Interviewer: What chemical problem does this site on CsgC, a curli assembly protein from Alcaligenaceae, pose?

Designer: It offers exposed strands rich in polar and positively charged side chains, with a few leucines among them. A binder has to replace water along those backbones while accommodating both kinds of surface. All the structures and outcomes here are computed, and none is measured.

Interviewer: The target sequence is: MITADSDIQAWLEAASRAQPSLIVPYVRSGHQATLRYRVEASKEGRSGKSVLKQGGSVTIYPGQAVNLGTMSLTREAGDVCSVVLSLYEKEKIVGNYRFDCPQISRGD

The starting binder is: GPAHAEEHRVMRVEFQPNSEVEIEVEFADGSRVRVDLKLEAPNAPVPVRPRRTPDGVRVPIESDGPPPTVTVER

This is the structural model for those sequences.
Amino acid sequence: MITADSDIQAWLEAASRAQPSLIVPYVRSGHQATLRYRVEASKEGRSGKSVLKQGGSVTIYPGQAVNLGTMSLTREAGDVCSVVLSLYEKEKIVGNYRFDCPQISRGD
Amino acid sequence: GPAHAEEHRVMRVEFQPNSEVEIEVEFADGSRVRVDLKLEAPNAPVPVRPRRTPDGVRVPIESDGPPPTVTVER
């Protein structure tokens, strides 16, 4: 179960065909909010495990889609890759979201 | 040939001002590296490329900010 404020939405930008390694989380709020965020992108495969964590604060105005930061995490075919986004208002969790990363498999 | 091909991270980060960034890599042999960055302004990407070589773990970082904290564990 993902804990989320019904007035807050989160998503990853659709993968670019030119740069499938990018991870770009967005947040939108129906009310003005100052949020703390943590983004954790991780991959695991035959080359080992990599975790990239990024955090900070952002003020969101109603209807504004805000980019929380652009990350690049290179992957090989077969890697398992996911992103977890946690949002806090003051010290109360208001959102926790799990996404799959874009696939890095590129056929012939 | 068996080069040091176990470099499995090239990272590019664009971030909000005053962001904190932590990178953890575990290589196939179980050794681990952690890099902590505190960046005050979101300008250029900061590539971080941890590598496992026969001589050890190397972490090249291309940043013009304060020196990062690098911790290597076995």
């Amino acid at each position: 179960m993902i804990t989320a404020d019904s007035d807050i939405q989160a998503w990853l930008e659709a993968a670019s065909r030119a740069q499938p390694s990018l991870i770009v989380p967005y947040v939108r709020s129906g009310h003005q909010a100052t949020l703390r965020y943590r983004v954790e992108a991780s991959k695991e495969g035959r080359s080992g495990k990599s975790v990239l964590k990024q955090g900070g604060s952002v003020t969101i105005y109603p209807g504004q889609a805000v980019n929380l930061g652009t990350m690049s995490l290179t992957r090989e075919a077969g890697d398992v890759c996911s992103v977890v986004l946690s949002l806090y208002e003051k010290e109360k969790i208001v959102g926790n979201y799990r996404f799959d990363c874009p696939q890095i498999s590129r056929g012939d | 040939g068996p080069a040091h091909a176990e470099e499995h991270r090239v990272m590019r980060v664009e971030f909000q001002p005053n962001s904190e960034v932590e990178i953890e890599v575990e290589f196939a042999d179980g050794s681990r590296v952690r890099v902590d960055l505190k960046l005050e302004a979101p300008n250029a990407p900061v590539p971080v490329r941890p590598r496992r070589t026969p001589d050890g773990v190397r972490v090249p970082i291309e940043s013009d900010g304060p020196p990062p904290t690098v911790t290597v564990e076995r």

How do they meet?

Designer: In the model, the binder's first strand pairs with the target backbone at Thr70, and its second runs along target residues Lys49 to Gly55.

Interviewer: The first round tries Glu6→Arg/Glu14→Pro/Phe15→Met. Glu14 makes that backbone bond to target Thr70, while the other two only graze the target. What happens?

Designer: The predicted effect is strongly negative, with no reliable binding pose. Proline lacks a backbone NH and could disrupt strand pairing, though three mutations share the blame.

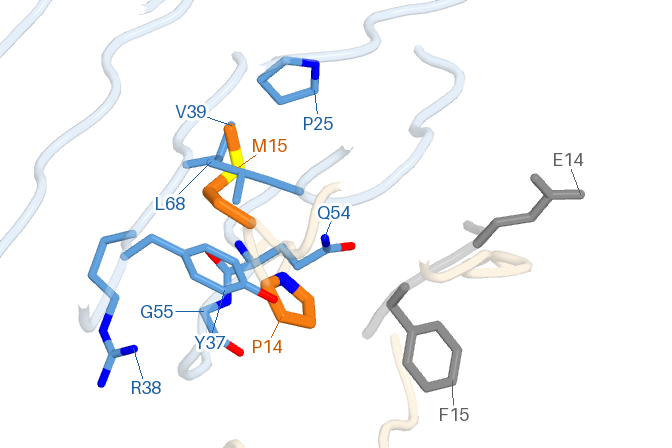
Glu14→Pro/Phe15→Met near target Tyr37, Gln54 and Leu68, with old side chains gray, new ones orange and target residues blue. The close-ups each come from a single predicted structure, whose polar contacts are dashed; the description keeps to bonds found in a majority of the models.

Interviewer: What about Val13→Ile/Phe15→His? Both old residues brush target Gln54, with Val13 also near Thr70 and Phe15 near Gly69.

Designer: The predicted effect is positive, and this becomes the current lead. Ile13 only skims target Thr70, His15 has no lasting contact, and binder His8 and Glu24 lose side-chain interactions. The contacts don't explain the gain.

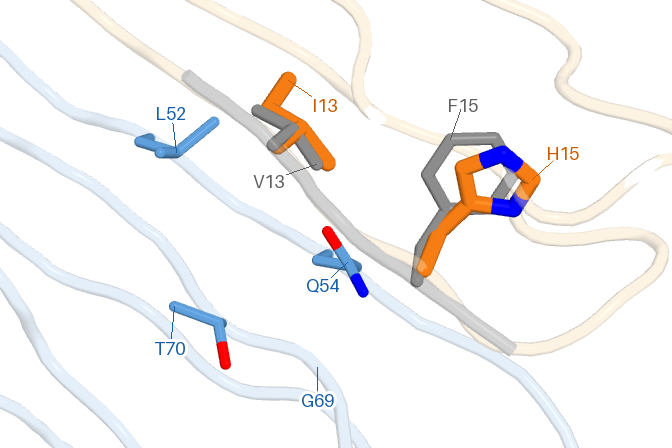
Val13→Ile/Phe15→His beside target Leu52, Gln54, Gly69 and Thr70.

Interviewer: And Arg9→Asn/Ile13→Glu? Arg9 has no stable partner, and Ile13 lightly touches target Thr70.

Designer: That has a large negative predicted effect, leaving no trustworthy pose. Glutamate may put a charge where the interface prefers a hydrophobic group, but its role isn't isolated.

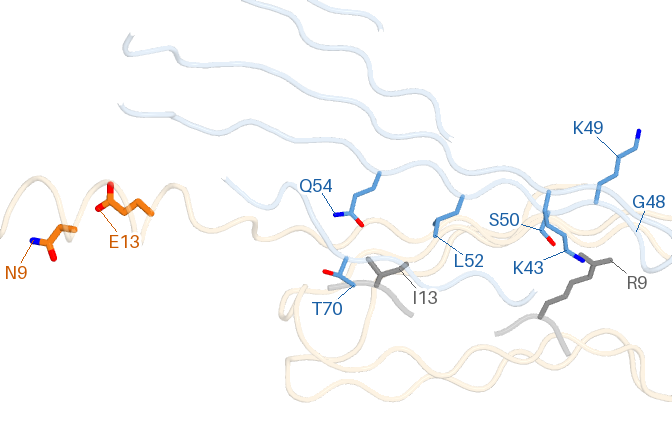
Arg9→Asn/Ile13→Glu with target Lys43, Ser50, Leu52 and Thr70.

Interviewer: Arg9→Leu/Val10→Ile changes two first-strand residues without steady target contacts. Does it matter?

Designer: The predicted effect is neutral. Both new residues graze target Ser72, and Leu9 also reaches Leu73, probably too lightly to help.

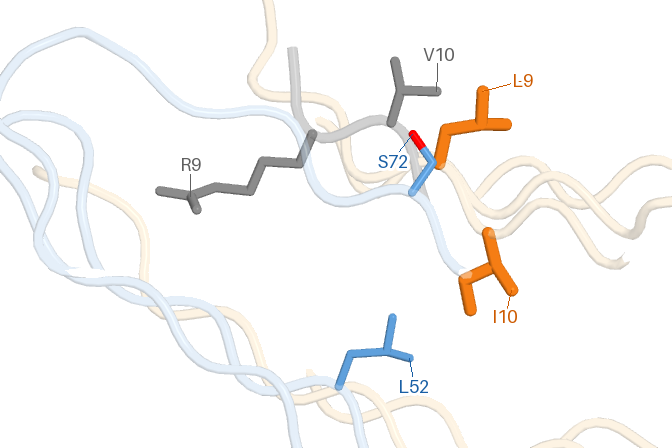
Arg9→Leu/Val10→Ile near target Leu52 and Ser72.

Interviewer: Next is Gln16→Ala/Val25→Tyr/Glu26→Asp. Gln16, in a loop, rests against target Tyr37 and bonds to Asn67's backbone. Val25 skims target Lys49 and Ser50, and Glu26 pairs with Lys49's backbone.

Designer: Here the predicted effect is sharply negative, and no convincing pose emerges. Alanine gives up glutamine's reach, tyrosine adds bulk and aspartate is a poor strand former, so any could contribute.

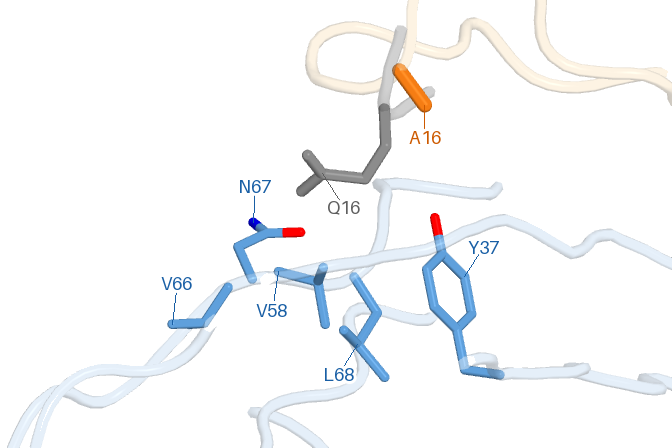
Gln16→Ala beside target Tyr37, Asn67 and Leu68.

Interviewer: How about Arg9→Pro/Gln16→Glu, starting from that same unengaged arginine and the glutamine against target Tyr37 and Asn67?

Designer: The predicted effect is negative. Pro9 settles against target Leu73, but Glu16 only brushes Tyr37, Ser57 and Asn67. Glutamate cannot donate the hydrogen bond that glutamine could, and proline may strain the first strand.

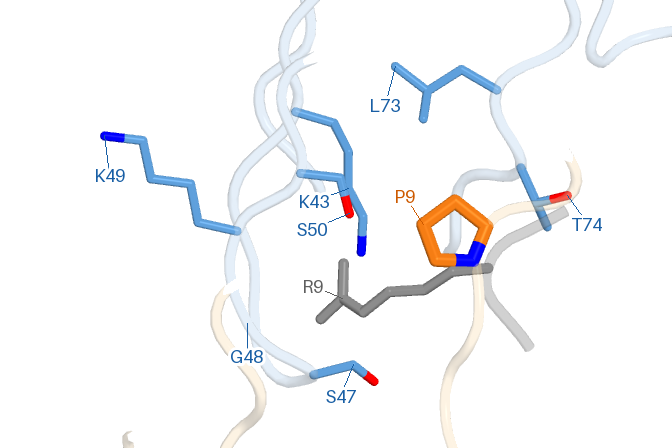
Arg9→Pro near target Ser50, Leu73 and Thr74.

Interviewer: Gln16→Pro/Pro47→Thr replaces that glutamine again, along with a fourth-strand proline that has no regular target contact. The result?

Designer: A positive predicted effect, so both mutations enter the current lead. Pro16 lies against target Leu68, while Thr47 stays unengaged. The ring may stiffen the loop and cover hydrophobic surface, though threonine could also help the fold.

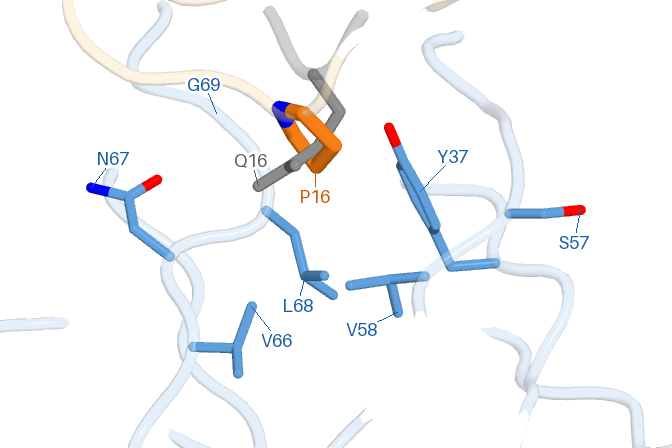
Gln16→Pro with target Tyr37, Asn67 and Leu68.

Interviewer: In Arg12→Tyr/Val21→Thr, the arginine grazes target Thr70 and the valine leans on target Gln54. What follows?

Designer: The predicted effect is about nil. Tyr12 meets target Met71, Thr21 keeps Gln54, and binder His8 and Arg9 gain hydrogen bonds. However, binder Ile23 loses target Leu52 and Ala28 loses its bond to Ser47, so the changes may cancel.

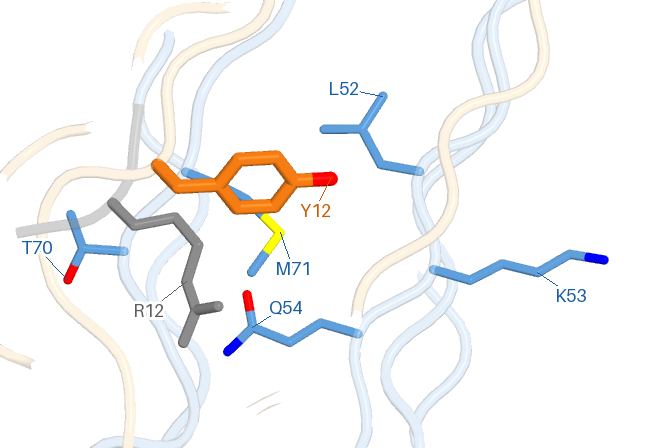
Arg12→Tyr near target Gln54, Thr70 and Met71.

Interviewer: Then Glu6→Gln/Glu22→Ser? Glu6 has no steady partner, whereas Glu22 both pairs with target Lys53's backbone and lies against that residue.

Designer: Again the predicted effect is neutral. Gln6 stays free, and Ser22 loses the packing but keeps the backbone bond, which seems to be what counts.

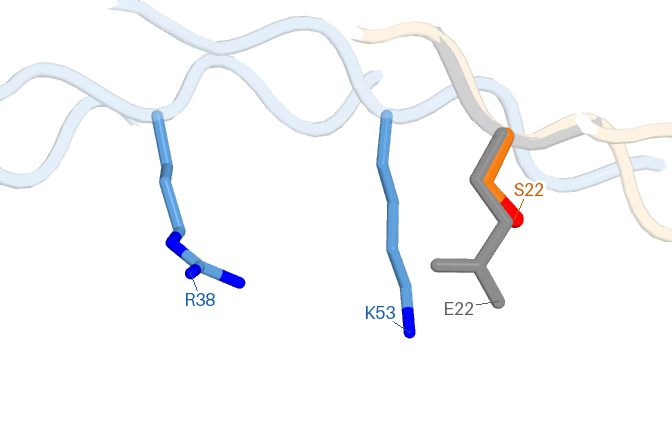
Glu22→Ser beside target Arg38 and Lys53.

Interviewer: Glu14→Ser/Pro16→Lys alters the residues paired with target Thr70 and resting on target Leu68. How does it fare?

Designer: The predicted effect is heavily negative, without a dependable pose. Lysine swaps a rigid ring for a flexible charge, and serine may weaken the strand, but their effects can't be separated.

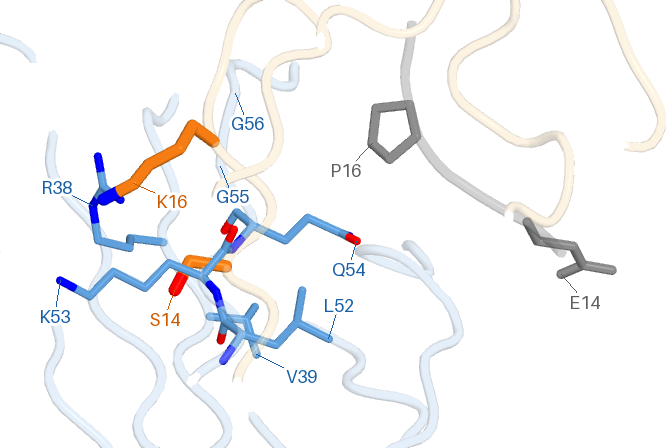
Glu14→Ser/Pro16→Lys with target Arg38, Lys53 and Gln54.

Interviewer: What of Ser19→Ala/Glu20→Thr? Ser19 skims target Tyr37 and Gly55, and Glu20 pairs with Gly55's backbone.

Designer: It is neutral in predicted effect. Ala19 touches the target only lightly, and Thr20 retains the backbone bond, which needs no particular side chain.

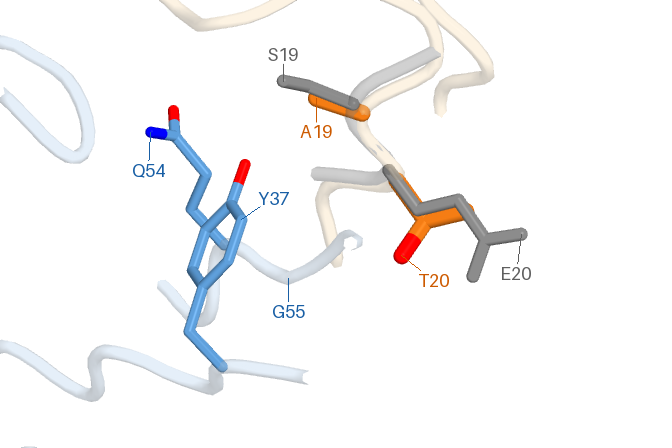
Ser19→Ala/Glu20→Thr near target Tyr37, Gln54 and Gly55.

Interviewer: Now Val25→Tyr/Ala28→Gln. Val25 grazes target Lys49 and Ser50, while Ala28 sits against target Ser47 and bonds to its backbone.

Designer: The predicted effect is strongly negative. Yet Tyr25 presses on target Lys49 and Ser50, and Gln28 contacts Arg46 and Ser47, trading the Ser47 backbone pairing for a bond to Arg46. Both variants carrying Tyr25 fare badly, which suggests its bulk is unwelcome without proving it.

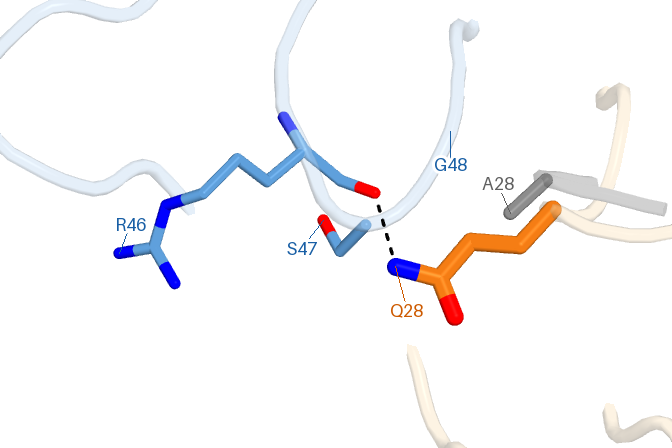
Ala28→Gln beside target Arg46, Ser47 and Gly48.

Interviewer: And Glu14→Gln/Ala28→Asp, at the residues backbone-bonded to target Thr70 and Ser47?

Designer: The predicted effect is essentially neutral. Gln14 keeps its pairing, while Asp28 loses its own and merely brushes the target loop. Apparently neither the charge at 14 nor the bond at 28 is essential.

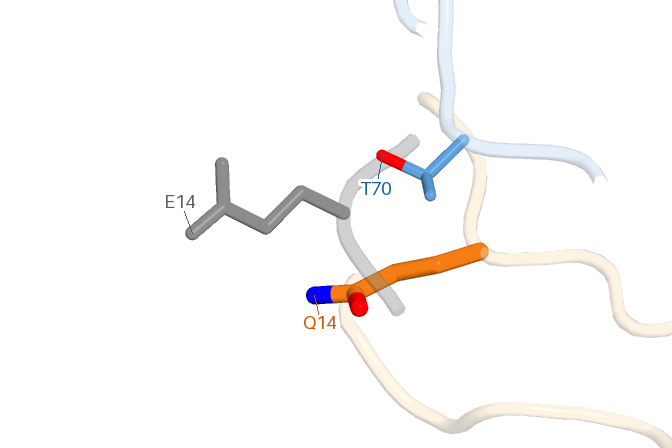
Glu14→Gln beside target Thr70.

Interviewer: With Met11→Leu/Val59→Leu, the methionine just reaches target Ser72, and the valine has no persistent target contact. What is the outcome?

Designer: A negative predicted effect. The leucines show the same contacts as before, so the interface offers no clear explanation.

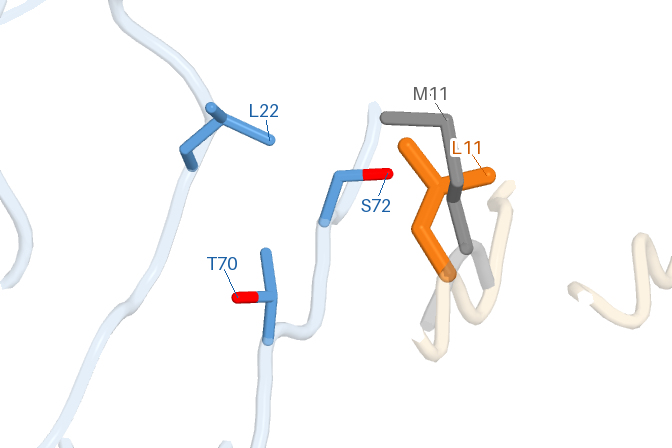
Met11→Leu near target Leu22, Thr70 and Ser72.

Interviewer: Met11→Phe/Pro42→Ala/Pro50→Phe changes that methionine by target Ser72, plus two prolines with no stable target contact. What happens?

Designer: The predicted effect is positive, and all three join the current lead. Phe11 nestles against target Ser50, Leu52 and Leu73, plausibly covering a hydrophobic patch that methionine and leucine miss. Ala42 and Phe50 remain unengaged but might contribute through the fold.

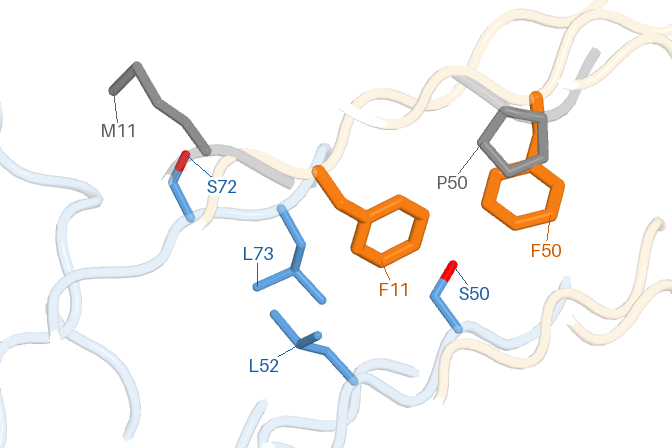
Met11→Phe/Pro50→Phe with target Ser50, Leu52, Ser72 and Leu73.

Interviewer: How about Arg12→Tyr/Glu20→Leu/Glu26→Tyr? These now pair with the target backbone at Ser72, Gly55 and Lys49, respectively.

Designer: The predicted effect is neutral. All three bonds survive, and Tyr26 adds contact with target Lys49. These positions seem to work mainly through their backbones.

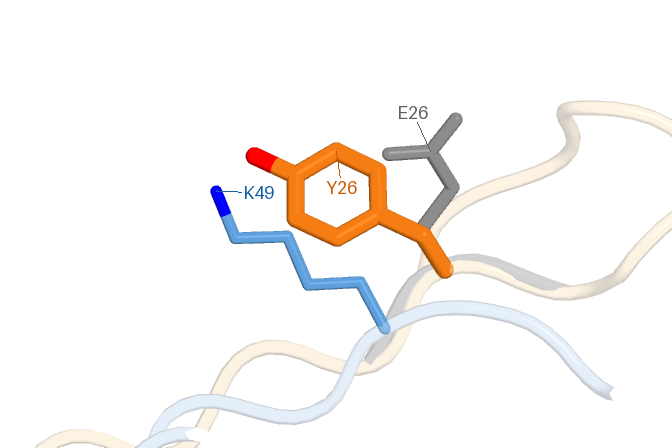
Glu26→Tyr beside target Lys49.

Interviewer: And His8→Arg/Arg51→Val, where His8 skims target Thr74 and Arg51 has no steady partner?

Designer: That also comes out neutral in predicted effect. Arg8 still only grazes target Thr74 and Val51 stays unengaged, so both are probably peripheral.

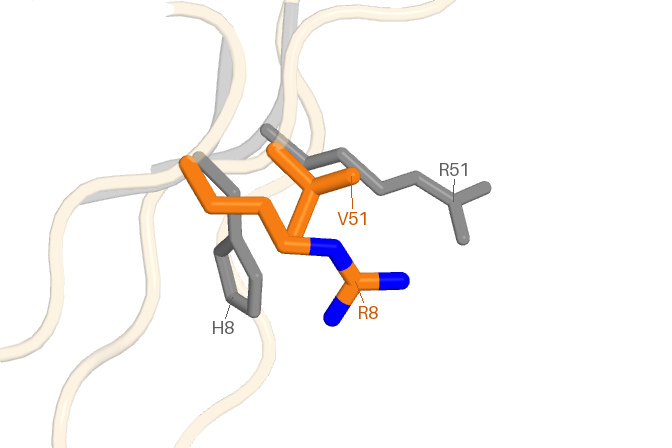
His8→Arg/Arg51→Val, with no target residue close enough to draw.

Interviewer: Which design is best overall?

Designer: The one carrying Met11→Phe/Val13→Ile/Phe15→His/Gln16→Pro/Pro42→Ala/Pro47→Thr/Pro50→Phe. It is predicted to be far better than the start, with a confidently modelled interface.

Its sequence is: GPAHAEEHRVFRIEHPPNSEVEIEVEFADGSRVRVDLKLEAANAPVTVRFRRTPDGVRVPIESDGPPPTVTVER

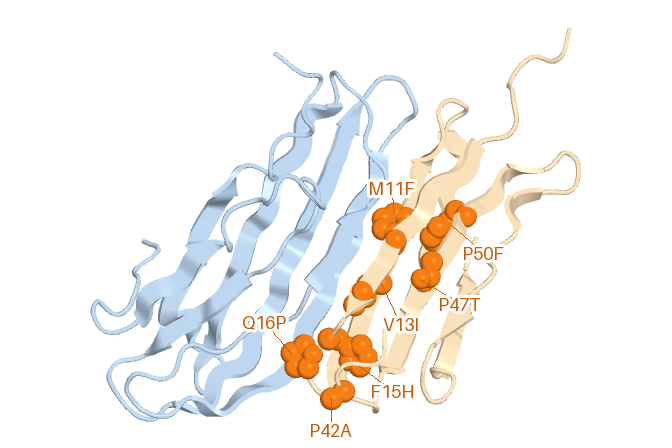
The whole final complex, with the target pale blue, the binder pale orange and side chains differing from the start as orange spheres.

Interviewer: So what does this target want from a binder?

Designer: The predictions favor backbone pairing along two strands. Binder positions 10, 12 and 14 bond to target Thr74, Ser72 and Thr70, while 20, 22, 24 and 26 bond to Gly55, Lys53, Val51 and Lys49. Several accept varied side chains as long as the pairing holds.

They also favor hydrophobic cover: aromatic Phe11 over target Leu52 and Leu73, branched Ile13 and Ile23 against Leu52, and the Pro16 ring on Leu68. Binder Glu22 forms a salt bridge with target Arg38 in the final model, though serine is tolerated there in an earlier lead.

The choices to avoid, each seen only alongside other mutations, are proline within the first strand, charge at 13 or 16, serine at 14 and bulky tyrosine at 25.